# Shaping a minibinder for a nitroreductase surface

This site on a bacterial nitroreductase domain-containing protein poses a problem of mixed chemistry. Its helices present methionine, valine and alanine side chains that invite burial, yet arginines and polar loop backbone lie right beside them. A binder has to cover the greasy patch without leaving those polar groups unpartnered.

All structures and binding effects here are computed by a model, not measured.

Target sequence: MLAAIRSRRVVRAMTDEPLPRATLEEILDAARWAPTAGNRHLQRFVASDDPGTLRALRMVSPGMLQRPVAVVAICVDRDLAVDYGFARDAHSLSVDVGTAAATVLLAAHALGVGGGPVTSFSRAAAGVVLDVPAGWTPEFLVCLGHPAQGGPGEMRRGTRVTWQDLTVWAPRA

Starting minibinder, 83 residues: MIKEIIKLIDTLEEKDSPDLQDIRKGLKKYAKDNPNAFDDEAIRKTFQAMEKFKINEKDVLKIVRFIAKEIRKEERERDRRRR

At the start, binder helix 2 lies against the target loops around Pro62 and Ser122, while helix 4 reaches from target Val128 to Arg55. Every replacement is in the binder, and each mutant is compared with its parent, the best design so far.

## Helix 2, helix 4 and a connecting loop

What does p.Asp22Gln/p.Val64Leu/p.Ala68Asp do?

Result: Computed binding goes down sharply, and the parent stays. In the parent, binder Asp22 hydrogen-bonds to target Ser120 and the Phe121 backbone, binder Val64 rests on target Val60, and binder Ala68 grazes target Ala56 and Val129. The mutant cannot be placed reliably. A carboxylate at 68 may be costly among nonpolar neighbours, but no single replacement can be blamed.

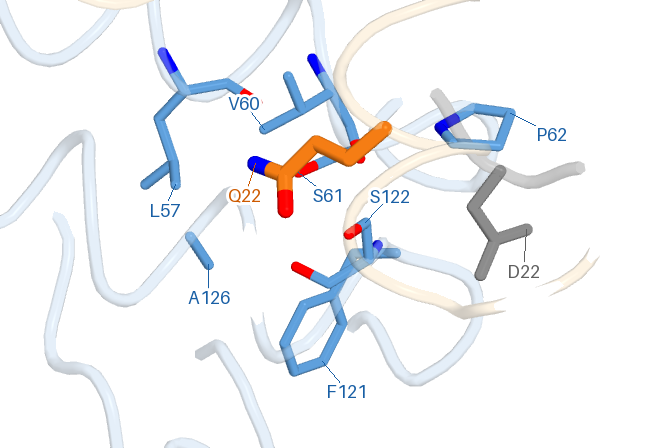
p.Asp22Gln overlaid on the parent's pose near target Pro62, Phe121 and Ser122, with the old side chain gray, the new one orange and target residues blue. Dashes in these pictures mark polar contacts in a single prediction; only those that persist from model to model count as bonds in the text.

How does p.Phe38Tyr fare?

Result: The mutant is inferior by the score and is dropped. Binder Phe38, in a loop, only brushes target Met59. Adding a hydroxyl leaves the binding geometry uncertain, which so faint a contact does not explain.

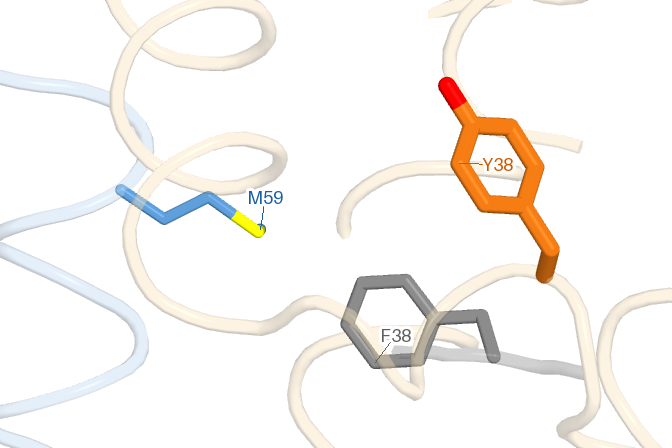
p.Phe38Tyr overlaid on the parent's pose beside target Met59.

What follows from p.Gly26Val/p.Ile71His/p.Arg78Gln?

Result: Computed binding goes far down, so none is kept. Binder Gly26 lies just within reach of target Met59 and Pro62, binder Ile71 covers target Gly52, Arg55 and Ala56, and binder Arg78 sits near the like-charged target Arg55. No dependable arrangement emerges for the mutant. Extra bulk at 26 or polarity at 71 could outweigh any relief of repulsion.

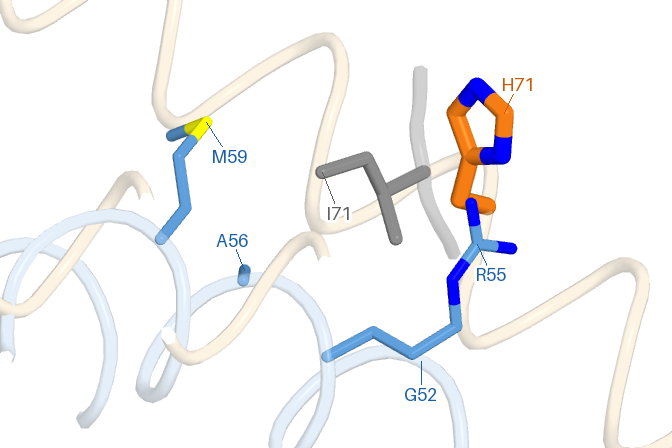
p.Ile71His overlaid on the parent's pose near target Gly52, Arg55, Ala56 and Met59.

What happens with p.Pro18Lys?

Result: Computed binding goes up greatly, and this mutant becomes the parent. Neither residue at this helix 2 position holds a steady target contact, but the binder shifts. Its Asp19 lets go of target Ser122 and Arg123. In helix 3, Asp40 gains a salt bridge to target Arg55, and both Asp40 and Ile43 settle against target Met59. The effect seems indirect, perhaps arising from the release of proline's backbone constraint.

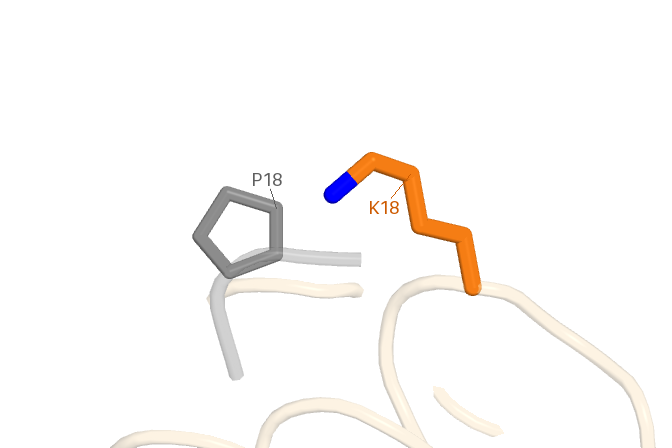
p.Pro18Lys with the old binder overlaid on the new pose and no target residue near enough to draw.

## Helices 3 and 4

How does p.Phe47Tyr compare?

Result: It is inferior by the score, and Phe47 stays. Both rings lie against target Val60, Ser122 and Ala125. Tyrosine adds a hydrogen bond to Ser122, and binder Arg44 gains one to the target Met64 backbone. These bonds may not repay the cost of taking a hydroxyl out of water.

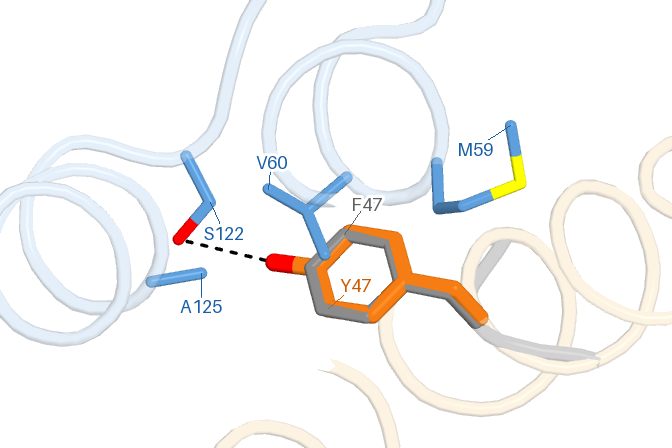
p.Phe47Tyr among target Met59, Val60, Ser122 and Ala125.

What is the effect of p.Ile43Val?

Result: Computed binding goes down, so the parent keeps Ile43. Valine, one carbon shorter, loses the hold on target Met59. The binder shifts, its Asp40 leaves target Arg55 and Met59, and its Asp19 returns to target Ser122 and Arg123. Isoleucine's reach probably helps to seat helix 3.

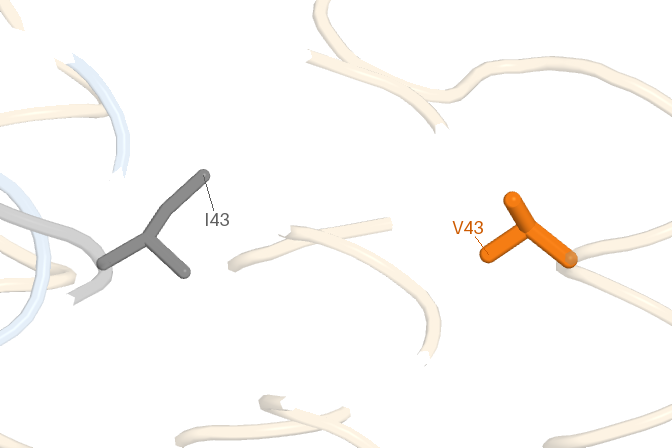
p.Ile43Val with the old binder overlaid on the new pose and no target residue within drawing range.

What comes of p.Gln48Phe/p.Ile71Phe?

Result: This pair is superior by the score and is carried forward. Binder position 48 still meets target Pro62, now with an aromatic face suited to a proline ring. Binder Phe71 keeps the contacts with target Gly52, Arg55 and Ala56 and adds Met59, while binder Arg44 gains a hydrogen bond to the target Met64 backbone. Fuller nonpolar coverage is a plausible cause, though the two replacements cannot be separated.

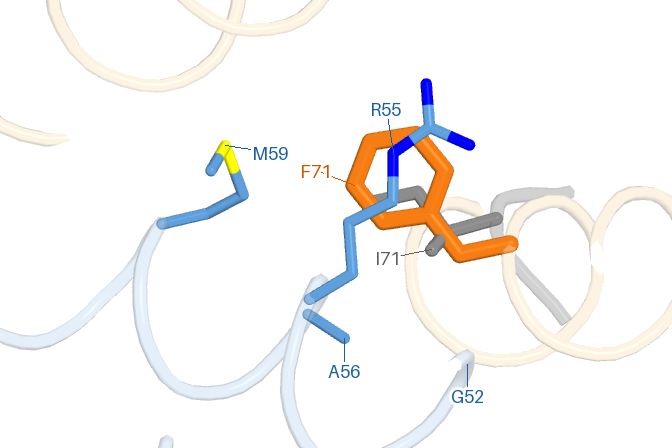
p.Ile71Phe against target Gly52, Arg55, Ala56 and Met59.

How does the binder respond to p.Arg72Leu?

Result: Computed binding goes down steeply, and Arg72 is retained. This helix 4 arginine lies on target Gly52 and hydrogen-bonds to target Thr53 and the Val129 backbone, linking two stretches of the site. Leucine's side chain cannot donate such bonds and finds no lasting contact. The binder also moves, losing contacts made by Asp40 and Arg44, which suggests that Arg72 is an anchor.

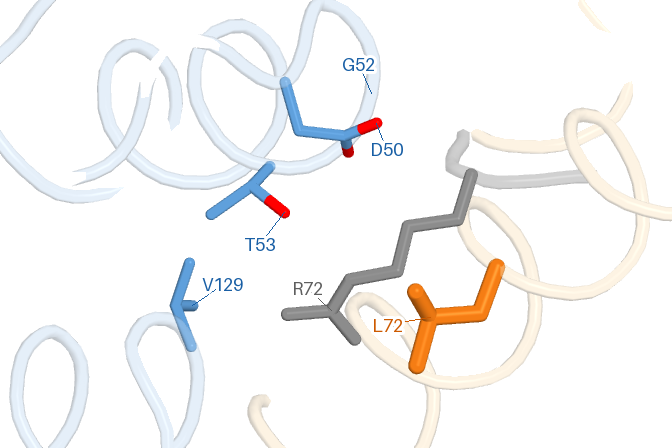
p.Arg72Leu near target Asp50, Gly52, Thr53 and Val129.

## Loops and outlying positions

What does p.Phe38Asp bring?

Result: Computed binding goes up, and Asp38 joins the parent. By now binder Phe38 has no steady partner on the target, whereas aspartate lightly touches target Arg55. Binder Ile67 gains contact with target Ala56, and binder Arg44 loses a bond to the target Pro62 backbone. A negative charge near Arg55 may help, something the neutral tyrosine tried in the earlier pose could not supply.

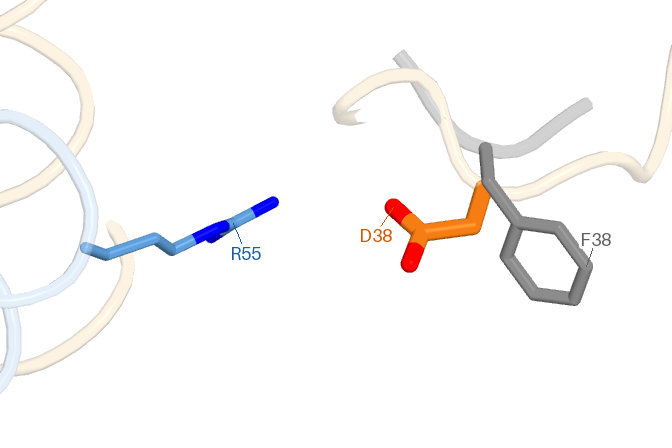
p.Phe38Asp beside target Arg55.

And p.Glu14Asp?

Result: Computed binding is essentially unchanged, and the parent stands. Neither acid at this loop position engages the target. The contact between binder Ile67 and target Ala56 disappears at no evident cost.

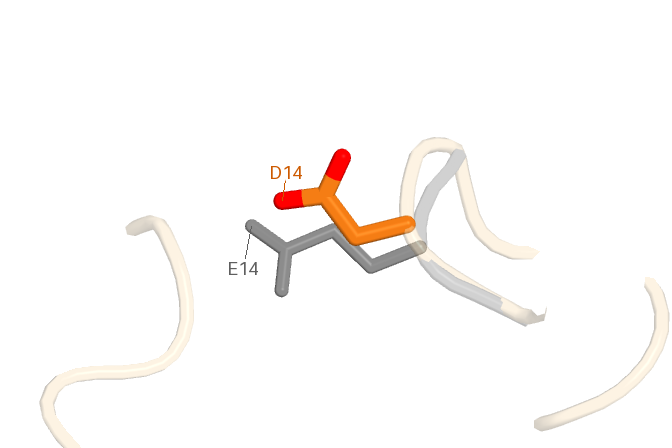
p.Glu14Asp, with no target residue close enough to show.

Where does p.Asp19Asn/p.Lys45Ser lead?

Result: The mutant is about level by the score and is not adopted. Neither position has a steady target contact before or after, so these charges appear dispensable in this pose. Binder Arg44 regains its bond to the target Pro62 backbone without apparent benefit.

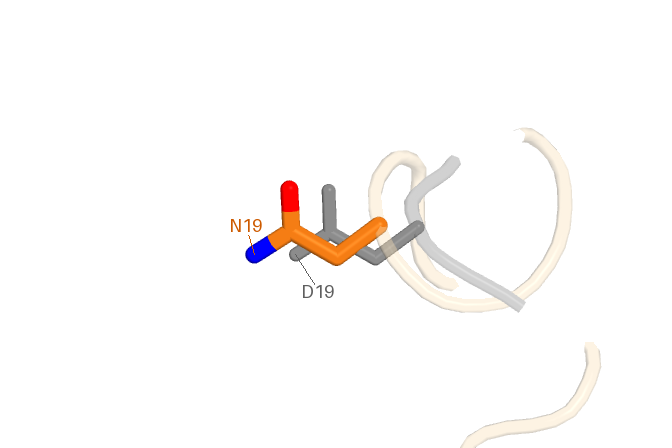
p.Asp19Asn, with no target residue in drawing range.

## The helices facing target Met59 and Val128

How does p.Ile63Tyr/p.Phe71Met/p.Arg81Asp perform?

Result: By the score it is superior, and all three replacements pass into the parent. Binder Met71 gives up target Gly52 but keeps Arg55, Ala56 and Met59. Binder Ile67 trades target Ala56 for Met59, and binder Arg44 bonds to the target Pro62 backbone. Flexible methionine may fit more comfortably than a rigid ring. However, positions 63 and 81, though lacking steady target contacts, could contribute through the fold or overall charge.

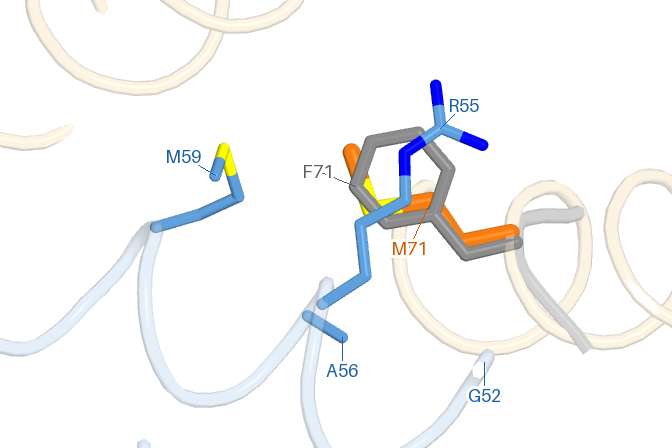
p.Phe71Met near target Gly52, Arg55, Ala56 and Met59.

What about p.Arg65Leu?

Result: Computed binding holds roughly steady, and Arg65 remains. Both side chains lean on target Val128, suggesting that arginine works here through its hydrocarbon stem. The same replacement at binder position 72 removes hydrogen bonds, which may account for the contrast.

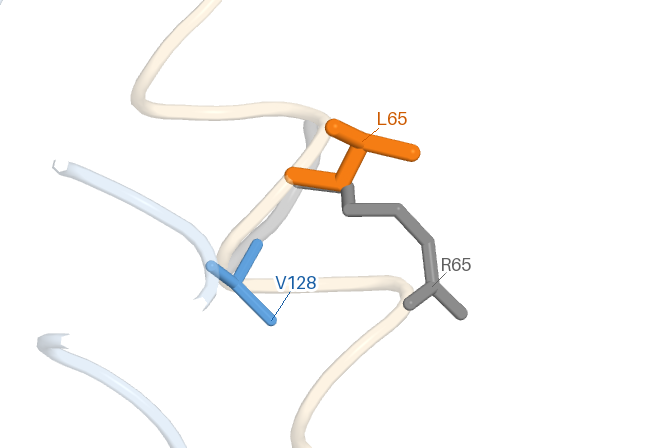
p.Arg65Leu beside target Val128.

What is the outcome of p.Asp40Trp/p.Glu57Asp?

Result: The mutant is far inferior by the score and is discarded. Binder Trp40 touches target Arg58 and Met59 but cannot form aspartate's salt bridge to target Arg55. Binder Arg44 also loses hydrogen bonds to the backbone of target Arg58 and Ser61. Lost charge pairing and added bulk are likely causes, although shortening binder Glu57 removes a glancing contact with target Ala124 and may contribute.

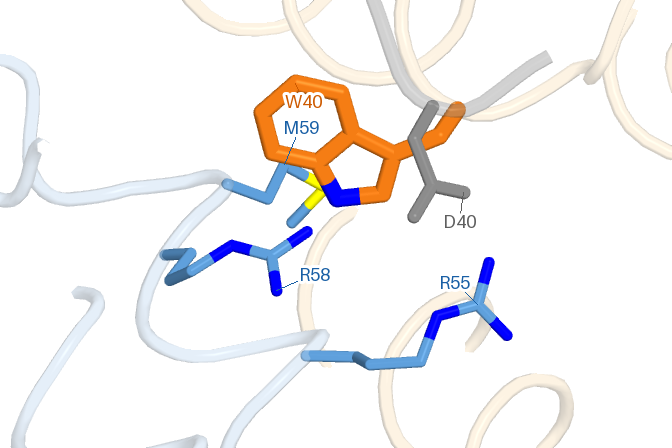
p.Asp40Trp near target Arg55, Arg58 and Met59.

How does p.Phe48Met/p.Lys52Ala/p.Arg65Lys turn out?

Result: There is little change in computed binding, so the parent is kept. Binder Met48 takes over the contact with target Pro62, and binder Lys65 that with target Val128, while position 52 stays unengaged. Both contacts seem to need nonpolar surface more than a particular shape.

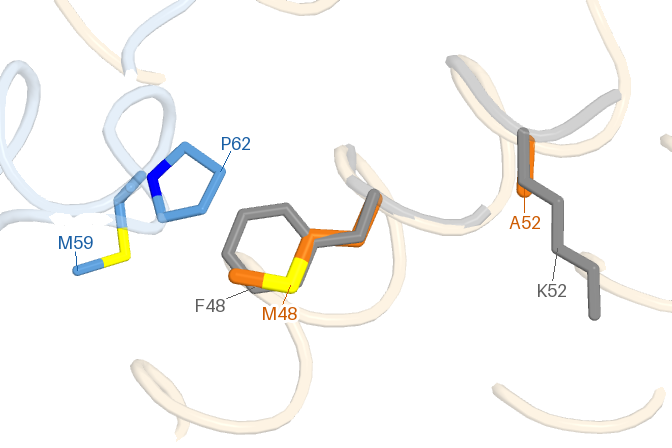
p.Phe48Met/p.Lys52Ala, shown with target Met59 and Pro62.

## The whole interface

The best design carries p.Pro18Lys/p.Phe38Asp/p.Gln48Phe/p.Ile63Tyr/p.Ile71Met/p.Arg81Asp. It is far superior to the start by the score, and its interface is predicted with confidence.

Final sequence: MIKEIIKLIDTLEEKDSKDLQDIRKGLKKYAKDNPNADDDEAIRKTFFAMEKFKINEKDVLKYVRFIAKEMRKEERERDRDRR

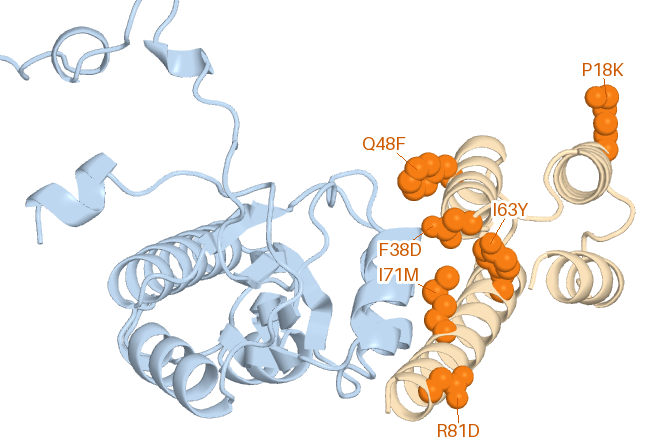
The final complex, with the target pale blue, the binder pale orange and side chains that differ from the start as orange spheres.

What does this target want from a binder?

The predictions favor a nonpolar face built from helices 3 and 4. Binder Ile43, Ile67 and Met71 gather around target Met59, while binder Phe47, Leu61 and Val64 together cover target Val60, Ala124, Ala125 and Val128. Position 48 accepts phenylalanine or methionine, and position 65 accepts arginine, lysine or leucine. Lysine in place of proline at 18 favors this arrangement indirectly.

Around that face, the predictions favor specific polar partners. Binder Asp40, Glu74 and Glu75 form salt bridges with target Arg55, with binder Asp38 close by. Binder Arg44 donates hydrogen bonds to the target backbone from Arg58 to Met64, and binder Arg72 ties target Thr53 to Val129.

The predictions argue against shortening Ile43, adding a hydroxyl to Phe47, or making position 72 purely hydrophobic. With less certainty, because the replacements come in groups, they also disfavor a bulky neutral residue at 40, an acid at 68 and histidine at 71.